# Reading a nanobody interface with a carbon storage regulator

The target is the carbon storage regulator from Zooshikella, possibly one domain of it: MLELIVGVNKSVVIGHDVVITYIGCKLINSRKSFTFHASKNGNFYDLFSVRYGERQALFGVTMFVVRKTKSDIVCWQNATGQISIGFDAPKNIEINREEIYTKKYGKKVA

The starting nanobody is: QVQLQESGGGLVQAGGSLRLSCAASGSGLRVYLMGWYRQAPGKQREFVAISVNGREYYAGSVKGRFTISRDNAKNTVYLQMNSLEPEDTAVYYCNVYANYGEYWGQGTQVTVSA

Structure prediction before any mutation:
Amino acid sequence: MLELIVGVNKSVVIGHDVVITYIGCKLINSRKSFTFHASKNGNFYDLFSVRYGERQALFGVTMFVVRKTKSDIVCWQNATGQISIGFDAPKNIEINREEIYTKKYGKKVA
Amino acid sequence: QVQLQESGGGLVQAGGSLRLSCAASGSGLRVYLMGWYRQAPGKQREFVAISVNGREYYAGSVKGRFTISRDNAKNTVYLQMNSLEPEDTAVYYCNVYANYGEYWGQGTQVTVSA
Repeated sequence: MLELIVGVNKSVVIGHDVVITYIGCKLINSRKSFTFHASKNGNFYDLFSVRYGERQALFGVTMFVVRKTKSDIVCWQNATGQISIGFDAPKNIEINREEIYTKKYGKKVA
Repeated sequence: QVQLQESGGGLVQAGGSLRLSCAASGSGLRVYLMGWYRQAPGKQREFVAISVNGREYYAGSVKGRFTISRDNAKNTVYLQMNSLEPEDTAVYYCNVYANYGEYWGQGTQVTVSA
């Protein structure tokens, strides 16, 4: 299991063609929900929200938001905060923050 | 509190063009995602286009005909709609995700006549 610290409006690359962007956090039915945008091969795939510990399957990878401390994210009041995203993925699938991907491969993801 | 001002809708003949705009305003506002959805009568609201983290994404049915653009200094998003078809007839909604949460415009009617 891999954990990455990701700020609002920052992206994670899964493999070479999936981009996940953390959009922010809102309350849905009094529960914190974390909203993400996902693309594949440069095309819109989904705009979705997950609660802490909810598992989202994406192209053979499972992602979830890890709770580090209770109430460490205050939605809409401190939307610039960072979250920890956990990934459960096969060993042959690389997962990198976008800035690391770009540095590693010399180009932005397609 | 965030206010959204939508404009640019109306009636147009098939093959024509319209440009929608949506301006977000509010004290200390930081906008992360801006986009457009639409809802035709009797249908679910559907994705049209979004602008996020310097990237633009489109629904397959509008790709090549619609262009989303953004003026970050004005917190304004635009949707240029070309080669309009009767199937594009819908209420178009601006969607904004910002530091205060998620916001939706009131909607603007676009009607494309044959």

The site lies mostly on the target's strands. It offers nonpolar side chains such as I23, F44 and L47, polar ones such as N9, S11, H37 and S39, and the charges of K26 and helical E98. Target loops add V8, G42, W76 and A79.

All structures and binding outcomes here come from computation, and none has been measured in an experiment. Residues are numbered sequentially along each chain, not by an antibody scheme. Every substitution is in the nanobody, and each design is built from and compared with the best design so far.

## CDR2 position 57 and CDR3

Y57 in CDR2 lies across target H37, S39, G42, N43 and F44 and hydrogen-bonds to S39, while Y100 in CDR3 grazes target W76. What do Y57I and Y100Q do together?

The prediction hardly moves, so the starting design stays. I57 keeps target G42, N43 and F44 but loses H37 and S39, Q100 still grazes W76, and binder N53 gains a hydrogen bond to the backbone of target N9. The tyrosine's hydrogen bond appears dispensable, or its loss is offset.

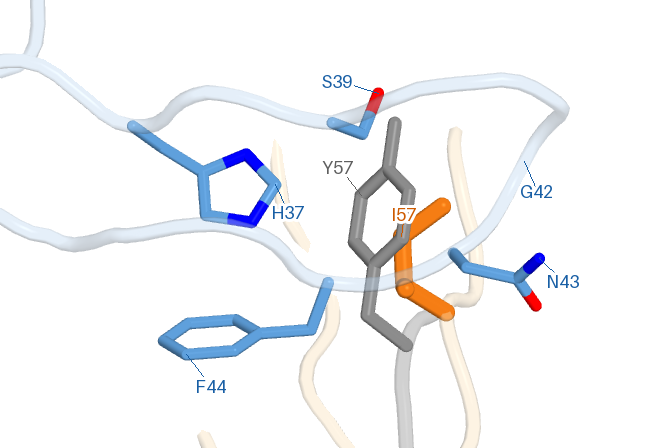
Y57I beside target H37, S39 and F44, with the old side chain gray, the new one orange and target residues blue. In every panel, a dashed line is a polar contact in that particular model; a bond that most other predictions lack is treated as absent in the text.

N99 in CDR3 only brushes target W76, Q77 and A79. How does N99S fare?

Predicted affinity is about the same, and the substitution is not kept. Serine brushes only W76, against which binder Y100 now settles. The asparagine probably had little to lose.

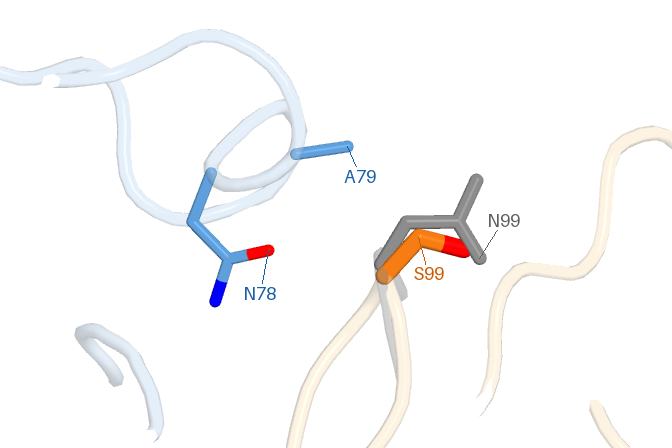
N99S near target N78 and A79.

Y97 in CDR3 rests against target I23. What happens with Y97L?

The predicted loss is large, and the complex can no longer be modelled with confidence. Leucine is hydrophobic too, so the tyrosine's reach or flat ring may be what matters, though no reliable contacts are available to confirm this.

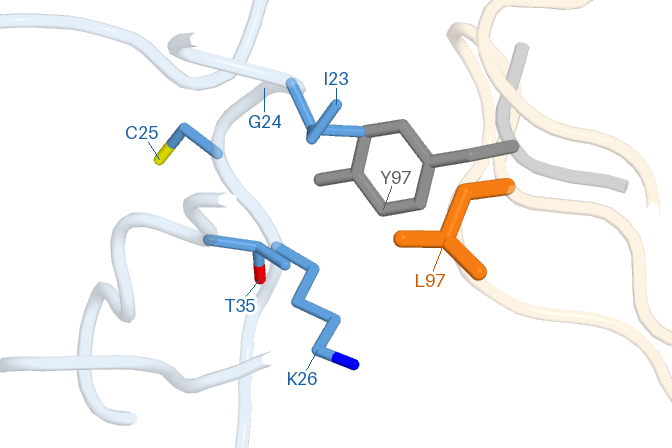
Y97L with target I23, K26 and T35.

## CDR1 and CDR2, from target H37 to A79

I50 in CDR2 makes nonpolar contact with target H37 and F44. What follows from I50S?

The modelled interaction gets stronger, and this becomes the best design so far. S50 hydrogen-bonds to target H37, and binder L33 now leans on that histidine as well. A polar partner plausibly suits the imidazole ring, which can donate or accept a hydrogen bond.

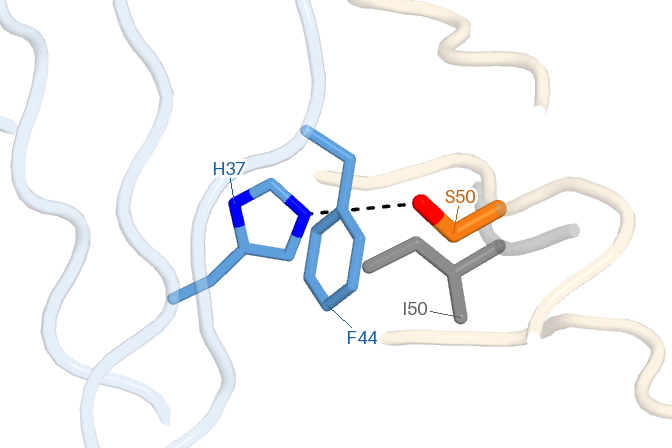
I50S beside target H37 and F44.

Y32 in CDR1 covers target V8, N9, I23 and A79 and hydrogen-bonds to the A79 backbone. What is the effect of Y32D?

This design comes out behind in the prediction. Aspartate touches and hydrogen-bonds to target N9 but gives up V8, I23 and A79. A short, charged side chain likely fits this mostly nonpolar patch poorly, despite small gains at binder N53 and Y100.

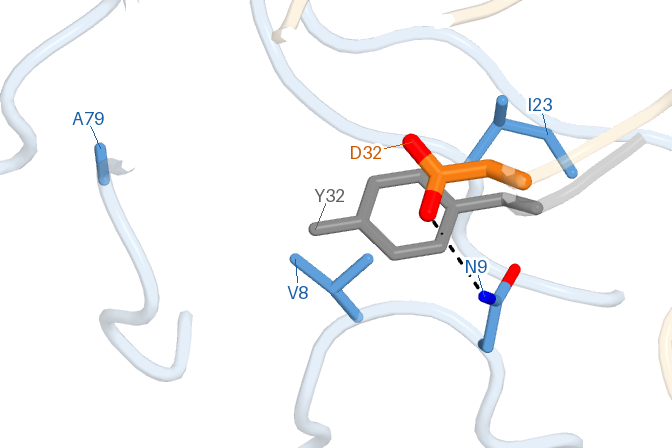
Y32D with target V8, N9, I23 and A79.

G54 in CDR2 has no lasting contact with the target. Does G54L change anything?

Predicted affinity is lower. Leucine finds no partner either, so contacts do not explain the result. Perhaps the loop needs a backbone conformation that glycine adopts more easily.

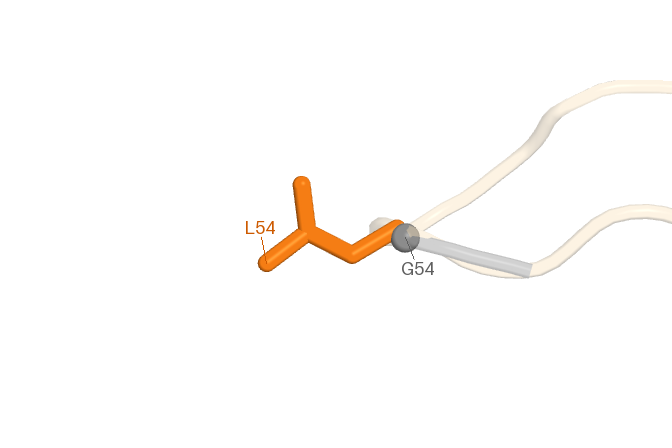
G54L, with no target residue close enough to be drawn.

R30 in CDR1 lies against target A79. How does R30T compare?

It is expected to be a weaker binder. Threonine makes no consistent contact, and binder Y32 slips off target I23. The long arginine may both reach A79 and help position its neighbor in the loop.

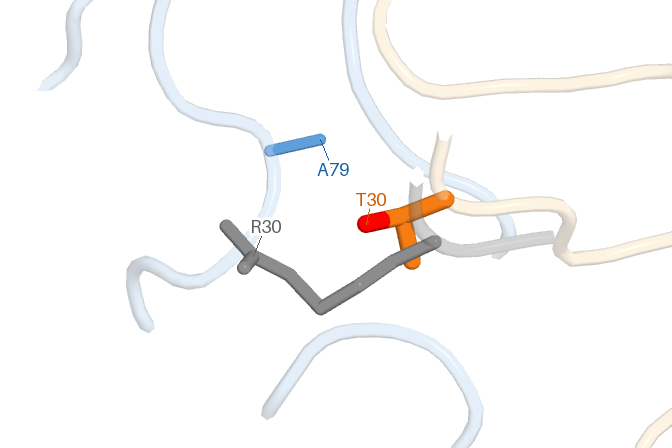
R30T near target A79.

## CDR2 and the surface around target H37

Y57 still spans target H37, S39, G42, N43 and F44, with its hydrogen bond to S39. What does Y57V do alone?

The prediction is essentially level, and tyrosine stays. Valine retains all these neighbors except G42, though not the hydrogen bond. Binder Y58 gains backbone hydrogen bonds with target G42 and F44, and binder N53 one with the backbone of target N9, while binder Y32 loses target A79. A smaller hydrophobic residue may let the backbones meet, compensating for the missing ring.

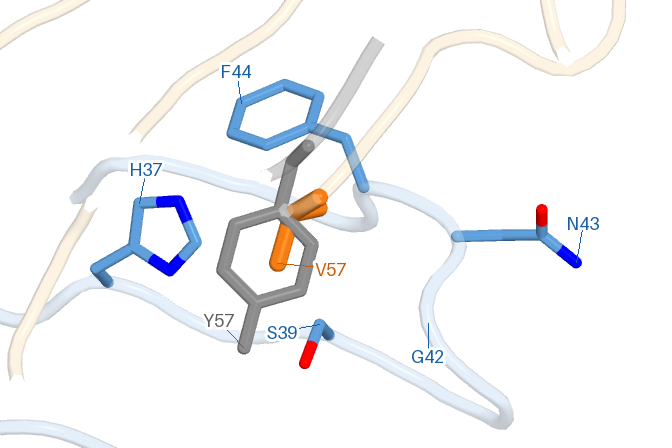
Y57V with target H37, S39, N43 and F44.

S50 hydrogen-bonds to target H37. What comes of S50G?

The modelled interaction gets weaker. Glycine has no stable contact with the target, which suggests that serine offers a useful polar group as well as being smaller than isoleucine.

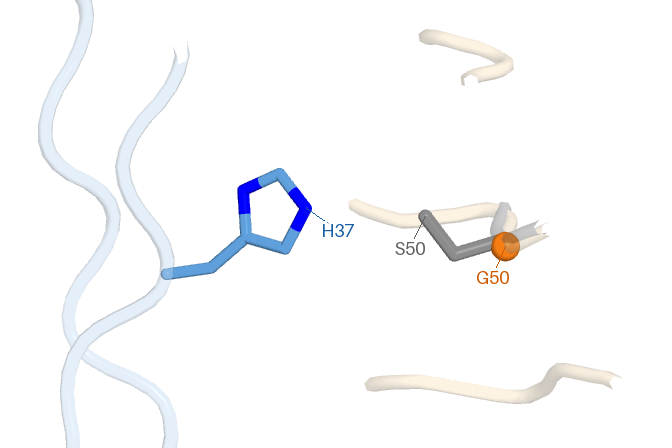
S50G beside target H37.

L33 in CDR1 touches target I23 and H37, and Y57 covers the surface from target H37 to F44. How do L33I and Y57A fare together?

The design falls far behind in the prediction, with no dependable binding arrangement. Isoleucine branches closer to the backbone and may fit badly, while alanine removes most of a broad contact. Neither substitution can be singled out.

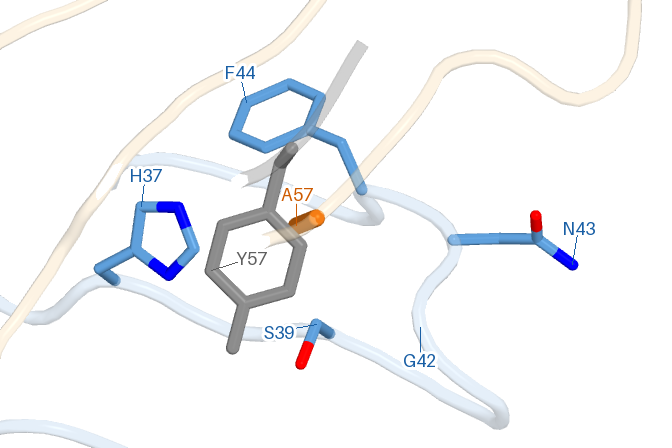
Y57A with target H37, S39 and F44.

V52 in CDR2 sits against target T21 and H37, near the stretch that Y57 covers. What results from V52N with Y57S?

Predicted affinity is much lower. N52 trades its nonpolar contacts for a hydrogen bond to target N9, S57 keeps only target F44, and binder Y32 loses target I23 and A79. New hydrogen bonds from binder N53 and Y58 apparently cannot replace so much close contact, though each substitution's share is unknown.

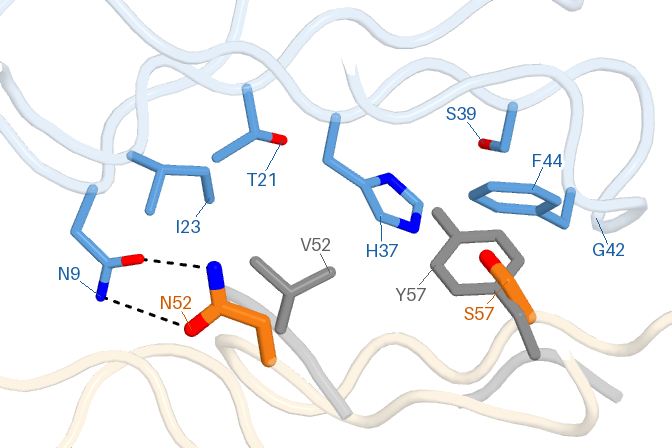
V52N and Y57S with target N9, T21, H37 and F44.

## The target's I23 patch and W76

Y32 lies over target V8, N9, I23 and A79, hydrogen-bonded to the A79 backbone. What does Y32I bring?

It brings a predicted gain, and joins S50 in the best design so far. Isoleucine keeps V8, N9 and I23 while letting go of A79 entirely. Taken with Y32D, this suggests that a snug nonpolar fit matters more here than a hydrogen bond.

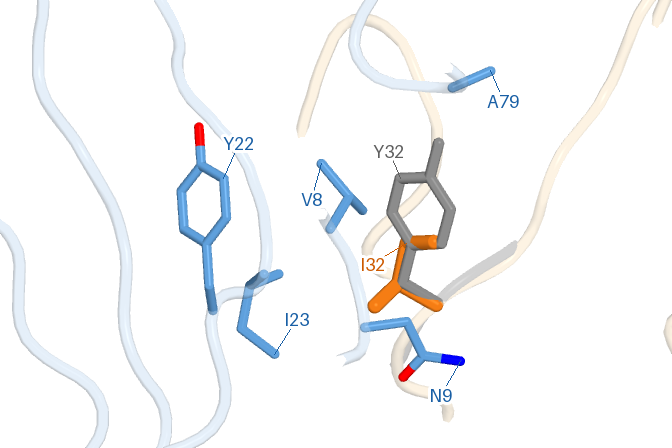
Y32I with target V8, N9, I23 and A79.

Y100 makes only glancing contact with target W76. What happens with Y100R?

Predicted affinity is little changed, so tyrosine remains. Arginine also just skims W76, and binder R55 loses contact with target V19. Position 100 seems too peripheral for its chemistry to count for much.

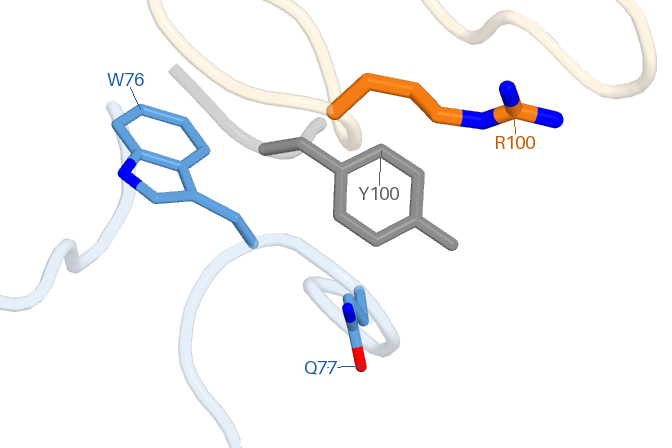
Y100R near target W76 and Q77.

I32 touches target V8, N9 and I23, and Y97 now touches target I23 and L47. How do I32L and Y97A compare?

The modelled interaction gets far weaker. L32 keeps V8 and I23, but A97 scarcely reaches I23 and loses L47. Binder Y57 also loses target F44 and its hydrogen bond to target S39. Given Y97L, removing the ring is the likelier cause, although I32L is not tried alone.

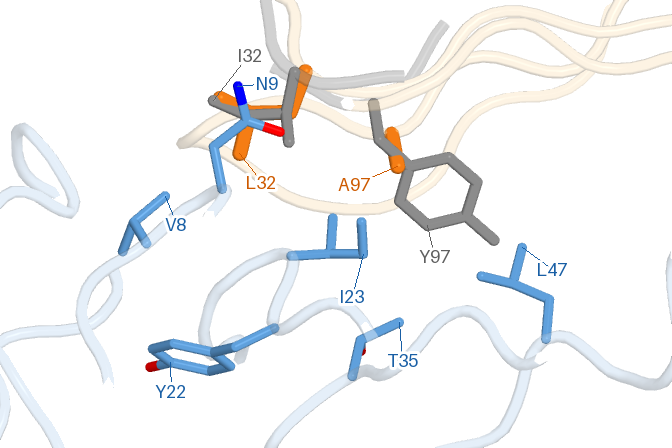
I32L and Y97A with target V8, I23 and L47.

## Polar and charged contacts

N53 in CDR2 touches target N9 and hydrogen-bonds to target S11 and E98, while Y57 holds the surface around target S39. What do N53D and Y57D do?

Together they give a large predicted loss. D53 keeps the bond to S11 but puts a negative charge beside E98. D57 retains target H37, F44 and the bond to S39, yet loses G42 and N43. Charge repulsion and a carboxylate against a phenyl ring could both contribute.

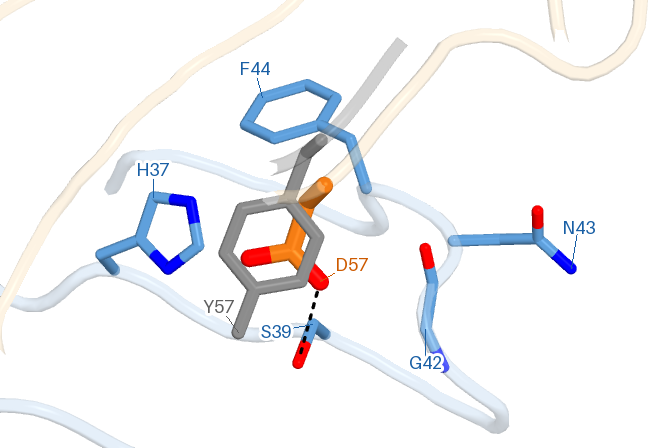
Y57D with target H37, S39 and F44.

In the current model, S50 is only loosely in touch with target H37, as is CDR3's E102 with target K26. What is the effect of S50Q with E102D?

The pair comes out ahead in the prediction, and both are carried forward. Q50 hydrogen-bonds to H37 and reaches target F44, while D102 forms a salt bridge with K26. Binder L33 shifts from target I23 to L47, and binder V52 loses target T21. Glutamine seems to combine a polar tip with useful length, but either substitution could account for the gain.

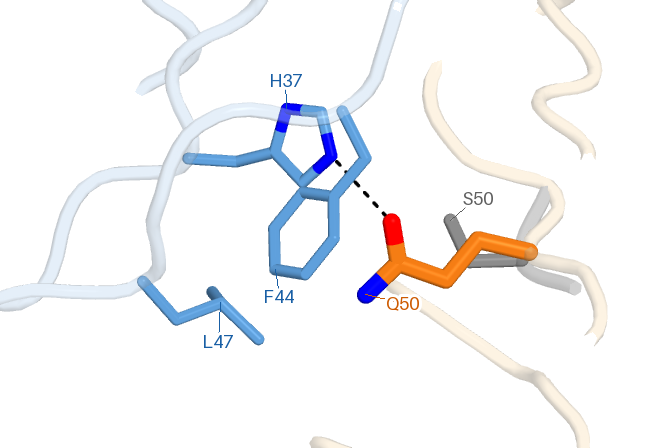
S50Q with target H37, F44 and L47.

## Side chains facing target H37 and A79

L33 now nestles against target H37 and L47, and G101 in CDR3 lightly touches target K26. How does L33Y with G101A fare?

This is expected to be a much weaker binder, and its placement on the target is uncertain. Tyrosine might crowd the space beside H37, or alanine might strain CDR3, but there are no trustworthy contacts to distinguish these ideas.

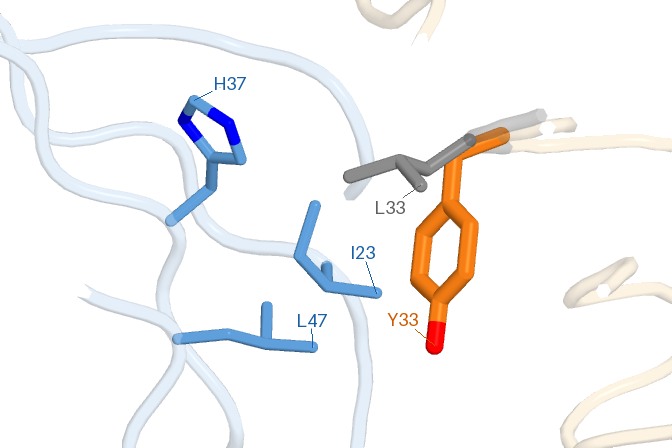
L33Y with target I23, H37 and L47.

N99 skirts target I23, C25, Q77 and A79. What does N99Q change?

Predicted binding stays much the same, and asparagine is retained. Glutamine settles against A79, and binder R30 gains a hydrogen bond to that residue's backbone. As Y32I also hints, contact with A79 need not bring a net benefit.

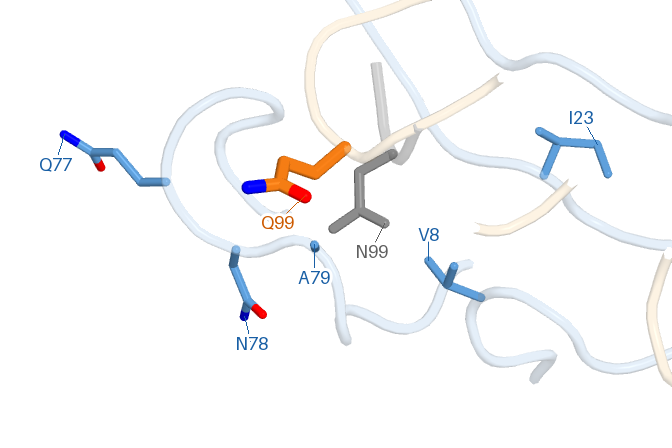
N99Q with target I23, Q77 and A79.

V52 rests on target H37. What follows from V52G?

Predicted affinity is far lower, and no convincing complex emerges. Removing the valine side chain presumably uncovers H37 and may also loosen CDR2.

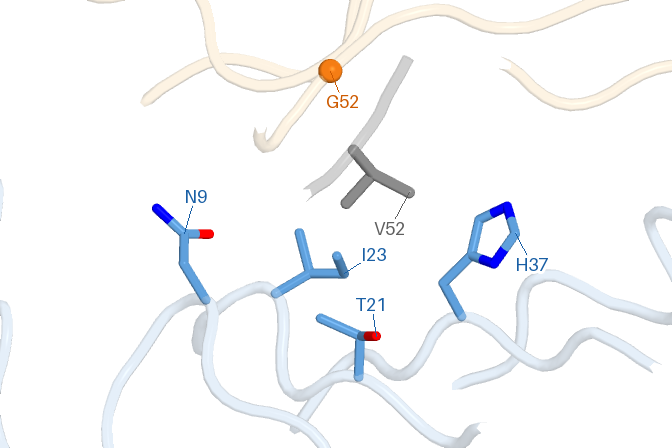
V52G with target T21, I23 and H37.

## What this target favors

The best design overall carries Y32I, I50Q and E102D. It comes out far ahead of the start in the prediction, with a confidently modelled interface.

Its sequence is: QVQLQESGGGLVQAGGSLRLSCAASGSGLRVILMGWYRQAPGKQREFVAQSVNGREYYAGSVKGRFTISRDNAKNTVYLQMNSLEPEDTAVYYCNVYANYGDYWGQGTQVTVSA

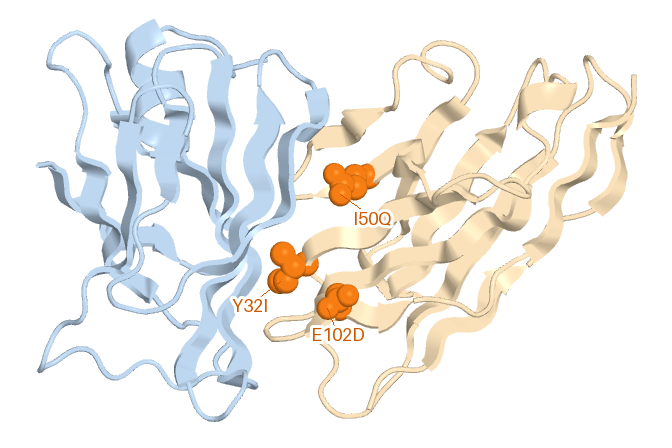
The whole final complex, with the target pale blue, the binder pale orange and side chains that differ from the start as orange spheres.

The predictions favor nonpolar cover for the target's strands: isoleucine at binder position 32 over V8 and I23, tyrosine at 97 over I23 and L47, and leucine at 33 and valine at 52 against H37. The evidence for L33 comes only from paired substitutions. Position 57, facing target F44, accepts tyrosine or valine, and apparently isoleucine.

Among polar contacts, the predictions favor a hydrogen-bonding partner for target H37 at position 50. The best design uses glutamine there, along with D102 opposite target K26 and a neutral N53 beside target S11 and E98. Binder R30 and G54 are worth keeping, while positions 99 and 100 seem tolerant.

The predictions argue against shrinking Y97, placing aspartate at 32, or reducing 50 or 52 to glycine. Less certainly, because these come with other substitutions, they also disfavor a negative charge beside target E98 and alanine, serine or aspartate at binder position 57.